# Designing a nanobody against a Corynebacterium regulator

How does a binder grip a surface that mixes exposed hydrophobic side chains with acidic ones? Covering the first can be favorable, but stripping water from the second is costly without polar partners. That was the problem posed by a patch of strands and loops on a putative bacterial sensory transduction regulator from Corynebacterium.

Target sequence: MSTEFPLVTPERLTHILAGYGVVPEIDGDYLAAELDGLFLLMQIQAPQVMRMAVIRENVPIAAERFPELEAWSGFSNRMSMFGKTVVGSDADSGVFVRRDCAFPIRNGASDEQLQEWIDAGFESAFELFDALRFDLNLP

Starting nanobody: QVQLVESGGGLVQPGGSLRLSCAASRSISIIYKVGWYRQAPGKERESVASHGYSGRTNYADSVKGRFTISRDNAKNTVYLQMNSLKPEDTAVYYCTTNLFGFDPGSWGQGTQVTVSS

This is the structural model for those sequences.
């Protein structure tokens, strides 16, 4: 089936990210960048899916809270219409929590759609940051 | 999947130095945090050092001032410089990521460090 919109490529995403003042590093199907102390990660998993996560480094979560965070992520994922909450062991013995988003790209996307999806990915991450603070009493 | 291979271990006298390398099979620039762990016989695996995407480093109290973690994204390699080594540093050292992009993280096979006279 032919698409009515251009295919999603790293080059197009790089151009859109320039509007945020961000220059990503490209590695195959991944883009990675820093923005205002956040780590932005995107993947073009061709042909079906673009994935996005925004990560705040330095949120200290002690390892003993892992069972609580894991249970909370299950609740979050049942209640959320958008984004998947991921919980795991951090590379420094702590607990990491992040929100992963996925967008369908099989039929391409307009620049406006990509802009709106990237905005939604950022919004989803900030909703997570608020939940950590207010629901889980984390900094 | 990313494969991680540690090297640079060996036998060294107390007070000596070693530099461990962790070579990745793909770009490490997409990994927000990379770390070194160690495990001595009969002990739990413990975090030694970590290096975040922004250049932030963290160290276990037992190695602060003696060990330095760094990464060279162009070479897809993470380093652990270990100075002023003590017998208590004897362990198998592993490098790891918490996640590789959107996939589960990876561990290397480990490299033995032995500090004895």
């Amino acid at each position: 089936m032919s698409t009515e919109f251009p295919l999603v490529t790293p080059e197009r995403l790089t151009h859109i990210l320039a509007g945020y003042g961000v220059v990503p590093e490209i590695d195959g199907d991944y883009l990675a960048a820093e923005l205002d102390g956040l780590f932005l990660l995107m993947q073009i998993q061709a042909p079906q899916v673009m994935r996005m996560a925004v990560i705040r480094e330095n949120v200290p979560i002690a390892a003993e809270r892992f069972p609580e965070l894991e249970a909370w992520s299950g609740f979050s994922n049942r209640m959320s219409m958008f984004g998947k909450t991921v919980v795991g062991s951090d590379a420094d013995s702590g607990v990491f929590v992040r929100r992963d988003c996925a967008f369908p790209i099989r039929n391409g996307a307009s620049d406006e759609q990509l802009q709106e999806w990237i905005d939604a990915g950022f919004e989803s991450a900030f909703e997570l940051f608020d939940a950590l603070r207010f629901d889980l009493n984390l900094p | 999947q990313v494969q991680l291979v540690e090297s640079g271990g060996g036998l060294v006298q107390p007070g000596g130095s070693l530099r461990l390398s962790c070579a990745a099979s793909r770009s490490i620039s997409i990994i927000y945090k990379v770390g070194w762990y160690r495990q001595a016989p009969g002990k739990e695996r413990e975090s030694v050092a970590s290096h975040g995407y922004s250049g932030r480093t963290n160290y276990a109290d037992s190695v602060k001032g003696r060990f330095t973690i760094s990464r060279d994204n162009a070479k897809n390699t993470v380093y652990l410089q270990m100075n002023s080594l003590k017998p208590e540093d004897t362990a198998v050292y592993y490098c790891t990521t918490n996640l590789f992009g959107f996939d589960p993280g990876s561990w290397g096979q480990g490299t033995q460090v032995t500090v004895s006279s």

All structures and binding effects here were model predictions, and experiments might disagree. Each design was built on, and compared with, the best so far, called the incumbent. Numbering runs sequentially along each chain, without an antibody scheme, and residues belong to the nanobody unless assigned to the target.

1. R56->Y/N98->E was predicted to improve binding and became the incumbent. In CDR2, tyrosine gave up arginine's hydrogen bond to target N58 but lay against both target E57 and N58. In CDR3, E98 lost asparagine's packing and put a like charge near target D90. That looked unfavorable, though Y53 gained a backbone hydrogen bond with target A32, and neither swap was tested alone.

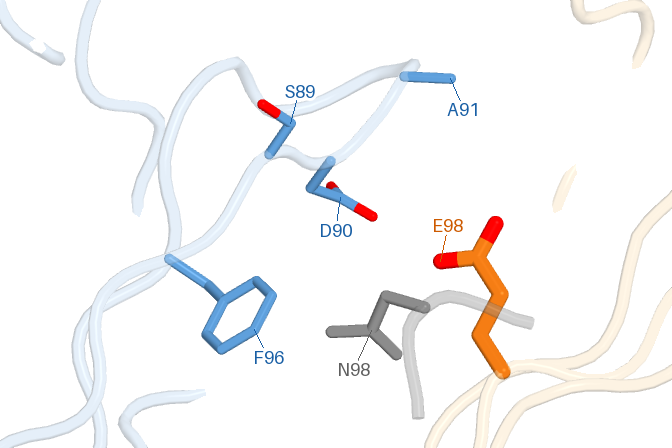
N98->E beside target S89, D90, A91 and F96, with the old side chain gray, the new one orange and target residues blue. Here and below, any dashes link polar atoms that lie close in one sampled model; the discussion ignores those that don't recur across predictions.

2. S29->A/D103->E left predicted binding about the same, so the incumbent stayed. Position 29 in CDR1 only grazed target E25 with either side chain, and the longer acid at CDR3 position 103 preserved the hydrogen bond to target Y30.

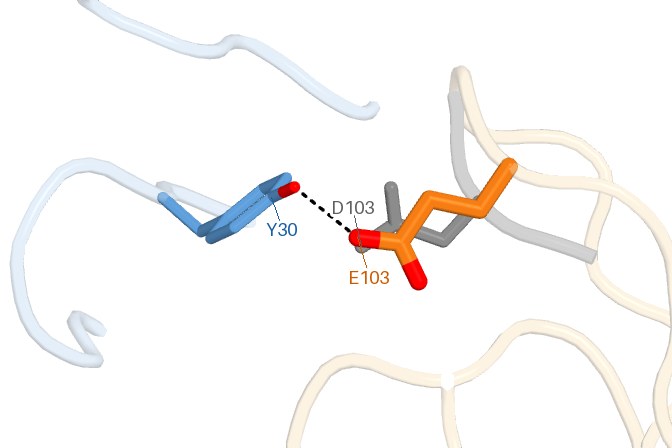
D103->E beside target Y30.

3. S29->D/Y56->P was predicted to impair binding severely, with no reliable bound structure emerging. Aspartate may have been repelled by target E25, while proline removed the ring lying against target E57 and N58 and could have distorted CDR2.

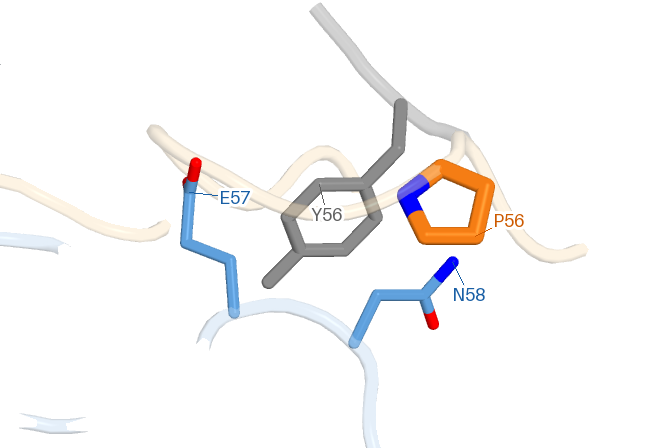
Y56->P laid onto the incumbent's pose, with target E57 and N58.

4. With G52->Y/F100->G, binding was predicted to improve, and both swaps were carried forward. Where glycine had scarcely reached target E57, Y52 nestled against target E57 and N58 and hydrogen-bonded to target N58 and D92. G100 surrendered phenylalanine's packing against target I55, F96 and R98. The CDR2 gain may have outweighed that loss, or glycine may have relaxed CDR3.

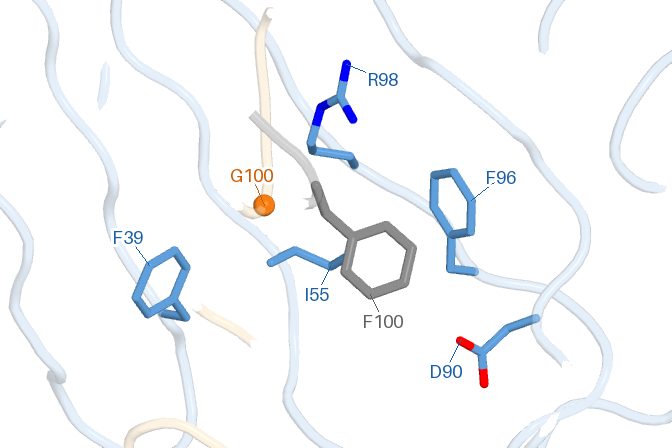
F100->G with target F39, I55, D90, F96 and R98.

5. Y32->F/Y56->D made no appreciable difference to predicted binding and was not kept. In CDR1, F32 still covered target F39, I55 and E57, but lacked the hydrogen bond to the backbone of target R56. D56 only brushed target N58. Neither the hydroxyl at 32 nor the ring at 56 seemed essential.

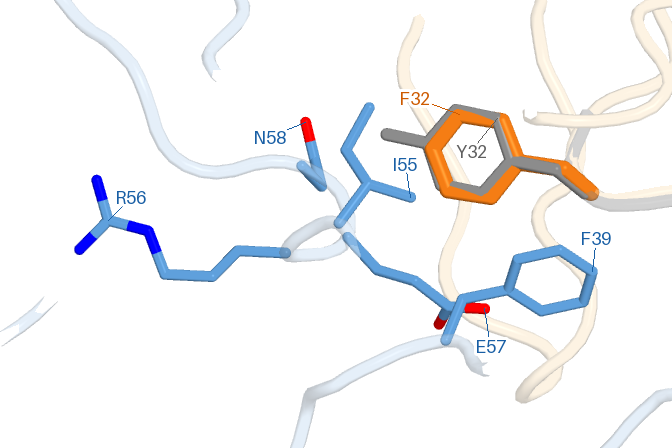
Y32->F with target F39, I55, R56, E57 and N58.

6. Y53->S/E98->D was predicted to impair binding greatly. Y53 in CDR2 had stretched across target E25, A32, A33, E34 and F39. Serine hydrogen-bonded to target E34 and E57 but retained packing only with target F39. D98 made no lasting contact, so any relief from repulsion by target D90 apparently failed to offset the missing ring.

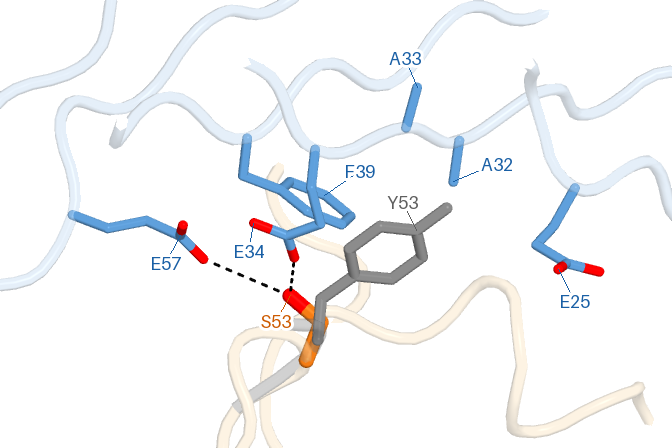
Y53->S with target E25, A32, A33, E34, F39 and E57.

7. For Y32->D/Y56->P, the prediction was sharply impaired binding, and the nanobody could not be placed with confidence. Aspartate probably suited the hydrophobic target F39 and I55 poorly, especially with target E57 nearby. Proline at 56 was also suspect, as in design 3.

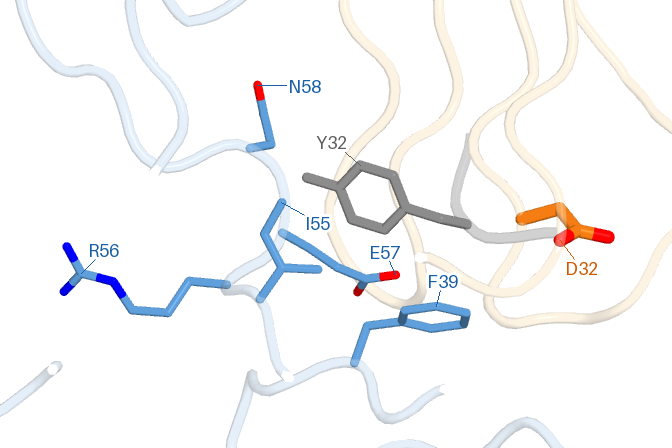
Y32->D laid onto the incumbent's pose, with target F39, I55, R56, E57 and N58.

8. S50->T/Y52->N was predicted to impair binding. T50 in CDR2 kept the hydrogen bond to target D92 and added packing there. N52, however, hardly reached target E57 and N58 and lost tyrosine's hydrogen bonds, making its shorter reach the likelier cause.

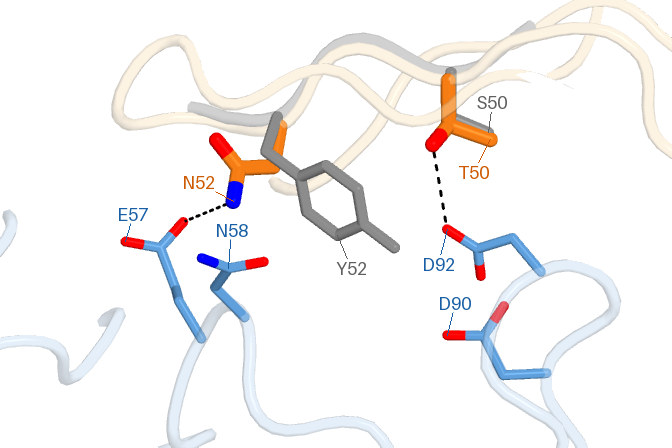
S50->T/Y52->N with target E57, N58, D90 and D92.

9. The pair S29->Q/S54->R was predicted to impair binding heavily. Q29 gained a hydrogen bond to target E25, and R54 in CDR2 formed a salt bridge with target E34. But serine's hydrogen bonds to target E57 vanished, as did the salt bridge from R26 to target D27. A small residue's fit may have mattered more than an added charge pair.

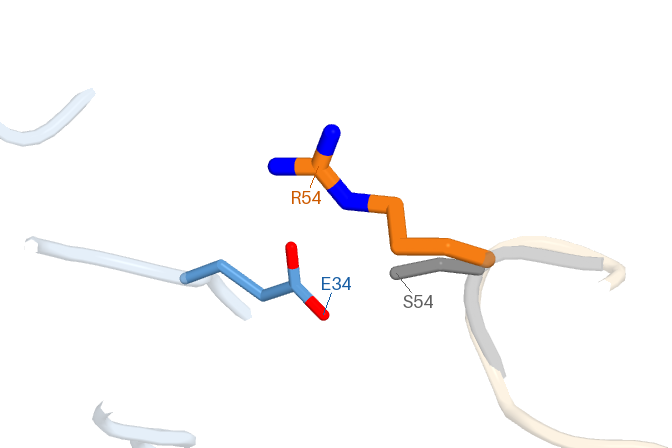
S54->R beside target E34, with the old binder laid onto the new pose.

10. K33->P/F102->V was predicted to impair binding severely, leaving no trustworthy pose. Proline removed CDR1's salt bridges to target D90 and D92. Valine replaced the CDR3 ring that had rested on target L41, M42, Q43, R51, M52 and A53. Either loss could have been enough.

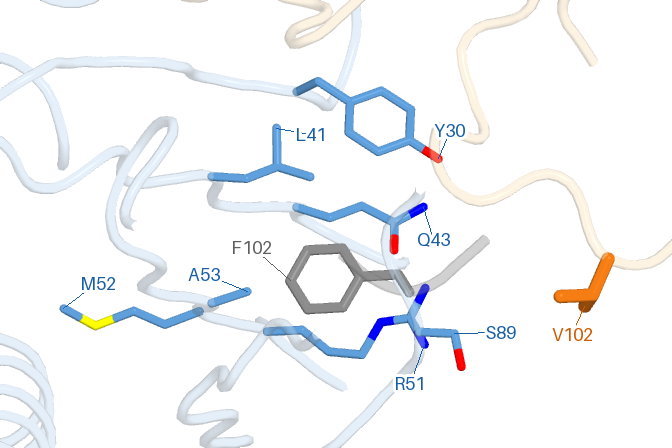
F102->V laid onto the incumbent's pose, with target Y30, L41, Q43, R51, M52, A53 and S89.

11. S29->A/D103->E, tried again on the incumbent from design 4, was predicted to improve binding and was adopted. A29 touched target E25 as serine had, and E103 kept the hydrogen bond to target Y30. Elsewhere, E98 no longer sat close to target D90, while R26 lost its salt bridge to target D27. These contacts did not clearly explain the gain, though the contrast with design 2 suggested that the surrounding sequence mattered.

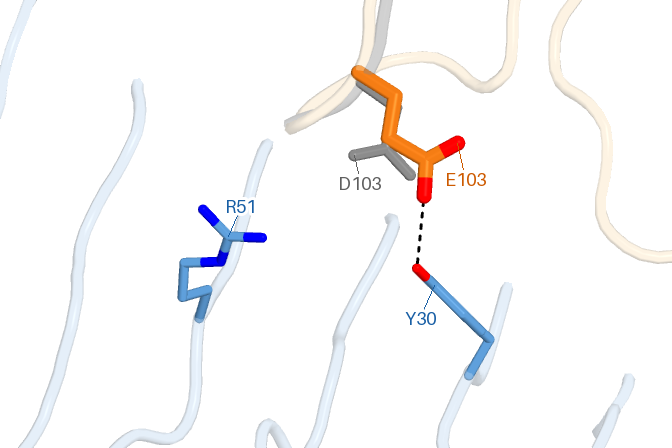
D103->E with target Y30 and R51.

12. With Y52->K/Y53->V, predicted binding was greatly impaired, and no dependable complex emerged. Lysine might seem a natural partner for target E57 and D92, but these swaps removed both neighboring CDR2 rings. Charge and a small branched side chain apparently could not replace their broad coverage.

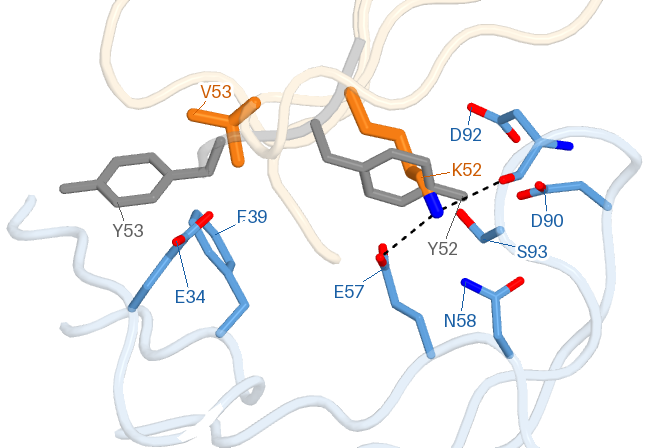
Y52->K/Y53->V with target E34, F39, E57, N58, D90, D92 and S93.

13. S54->N/E103->K was predicted to impair binding sharply, and the binding geometry became uncertain. Asparagine may have fitted poorly where serine had hydrogen-bonded to target E57. Lysine reversed the charge at 103 and could not accept a hydrogen bond from target Y30.

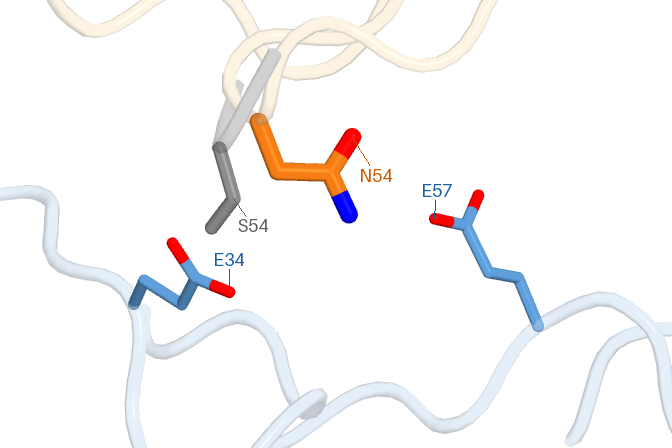
S54->N with target E34 and E57.

14. Y32->F/F102->W was predicted to impair binding by a wide margin. F32 kept its packing but lost the bond to the backbone of target R56. W102 reached further, to target Y30 and R98, while Y52 lost its hydrogen bond to target D92. Since F32 had been tolerated in design 5, the larger ring at 102 was the likelier problem, perhaps by shifting the interface.

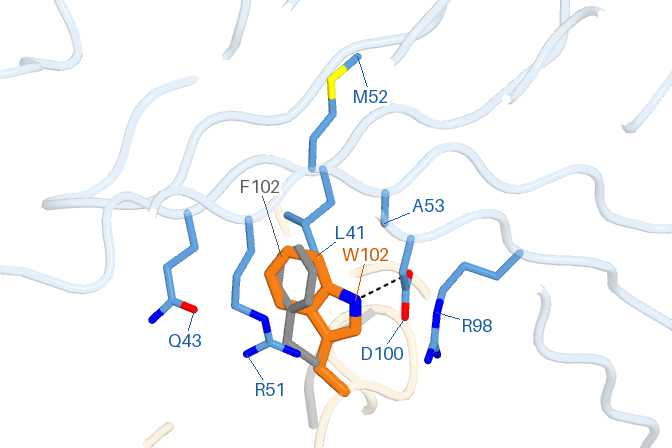
F102->W with target L41, Q43, R51, M52, A53, R98 and D100.

15. For Y32->W/F102->W, severely impaired binding was predicted. W32 added contact with target F96 and a hydrogen bond to target E57, and W102 hydrogen-bonded to target D100. Despite these and other gains, K33, S50 and Y52 all lost their polar links to target D92. The added bulk may have loosened the hold on that loop.

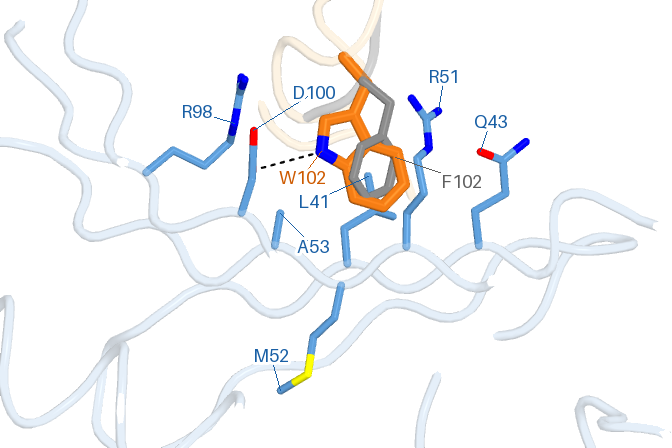
F102->W in this design, among target L41, Q43, R51, M52, A53, R98 and D100.

16. I30->K/F102->Y was predicted to impair binding greatly, with no convincing placement on the target. I30 in CDR1 had fitted against target E25, I26, D27, Y30 and A32, packing that lysine might not reproduce despite the nearby acids. Tyrosine's hydroxyl may also have lacked room at 102.

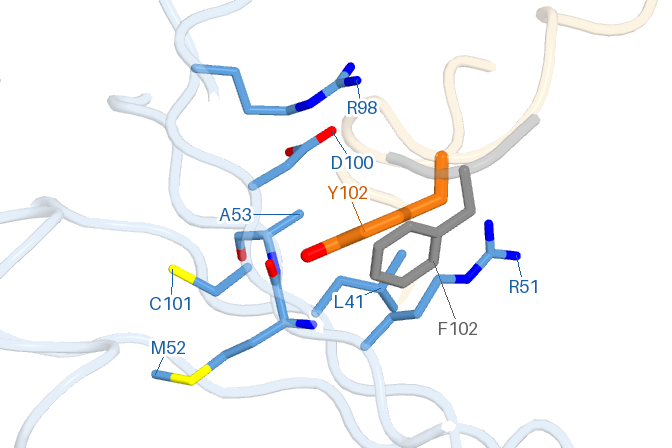
F102->Y laid onto the incumbent's pose, with target L41, R51, M52, A53, R98, D100 and C101.

17. Y52->H/Y53->Q heavily impaired predicted binding and left the pose unresolved. Both replacements could form hydrogen bonds, but they probably lacked the reach and flat surface with which Y52 had engaged target E57, N58 and D92, and Y53 the target's strands.

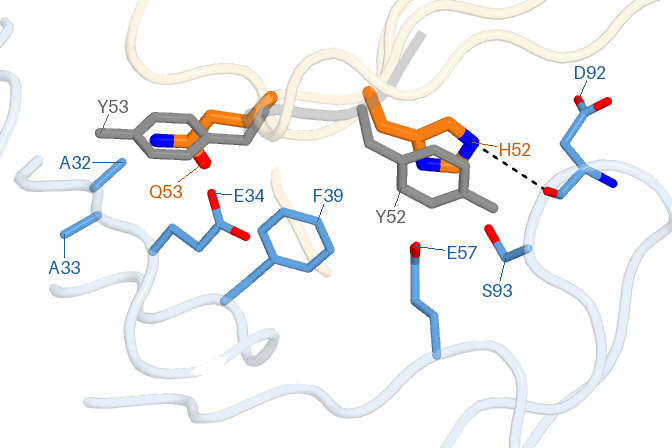
Y52->H/Y53->Q with target A32, A33, E34, F39, E57, D92 and S93.

18. Y53->M/E103->M was predicted to impair binding severely. M53 lay against the same target residues as tyrosine but lost the hydrogen bonds to target A32 and E57. M103 touched target Y30 without hydrogen-bonding to it. Nonpolar contact alone seemed insufficient at one or both positions.

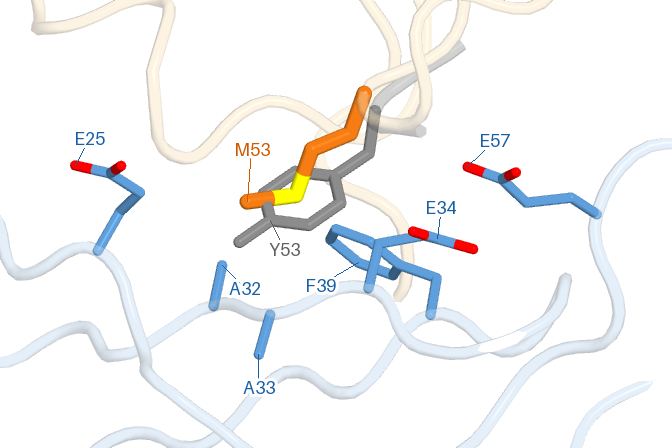
Y53->M with target E25, A32, A33, E34, F39 and E57.

Design 11 was the best overall, carrying S29->A/G52->Y/R56->Y/N98->E/F100->G/D103->E. It was predicted to bind far better than the starting nanobody, with a confidently modelled interface.

Final nanobody: QVQLVESGGGLVQPGGSLRLSCAASRSIAIIYKVGWYRQAPGKERESVASHYYSGYTNYADSVKGRFTISRDNAKNTVYLQMNSLKPEDTAVYYCTTELGGFEPGSWGQGTQVTVSS

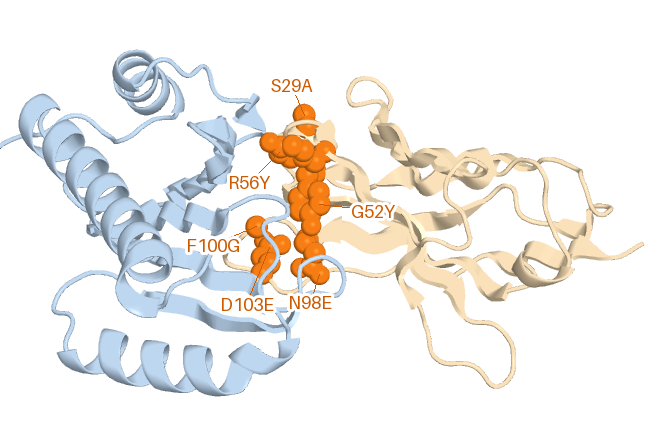
The final complex, with the target pale blue, the nanobody pale orange and side chains that differ from the start as orange spheres.

The predictions favored aromatic rings of the appropriate size, supported by well-placed polar groups. F102 covered the strands around target L41 and A53, while tyrosine or phenylalanine at 32 covered target F39 and I55. Tyrosines at 52 and 53 combined packing with hydrogen bonds, to target D92 and the backbone of target A32 respectively. Around them, the preferred design kept hydrophobic I30, positive K33 facing target D90 and D92, small hydroxyl-bearing S50 and S54 for target D92 and E57, and an acid at 103 for target Y30. Position 56 was more permissive, and position 100 did not need a ring once Y52 was present.

Because swaps came in pairs, these individual preferences remained inferences. The predictions disfavored designs that replaced the tyrosines at 52 or 53, enlarged S54, altered F102, or put proline at 33 or 56. Designs that added positive charge at 30, 52, 54 or 103 also fared poorly, so even on this acidic surface, the predictions favored preserving close packing and hydrogen bonds over adding lysine or arginine.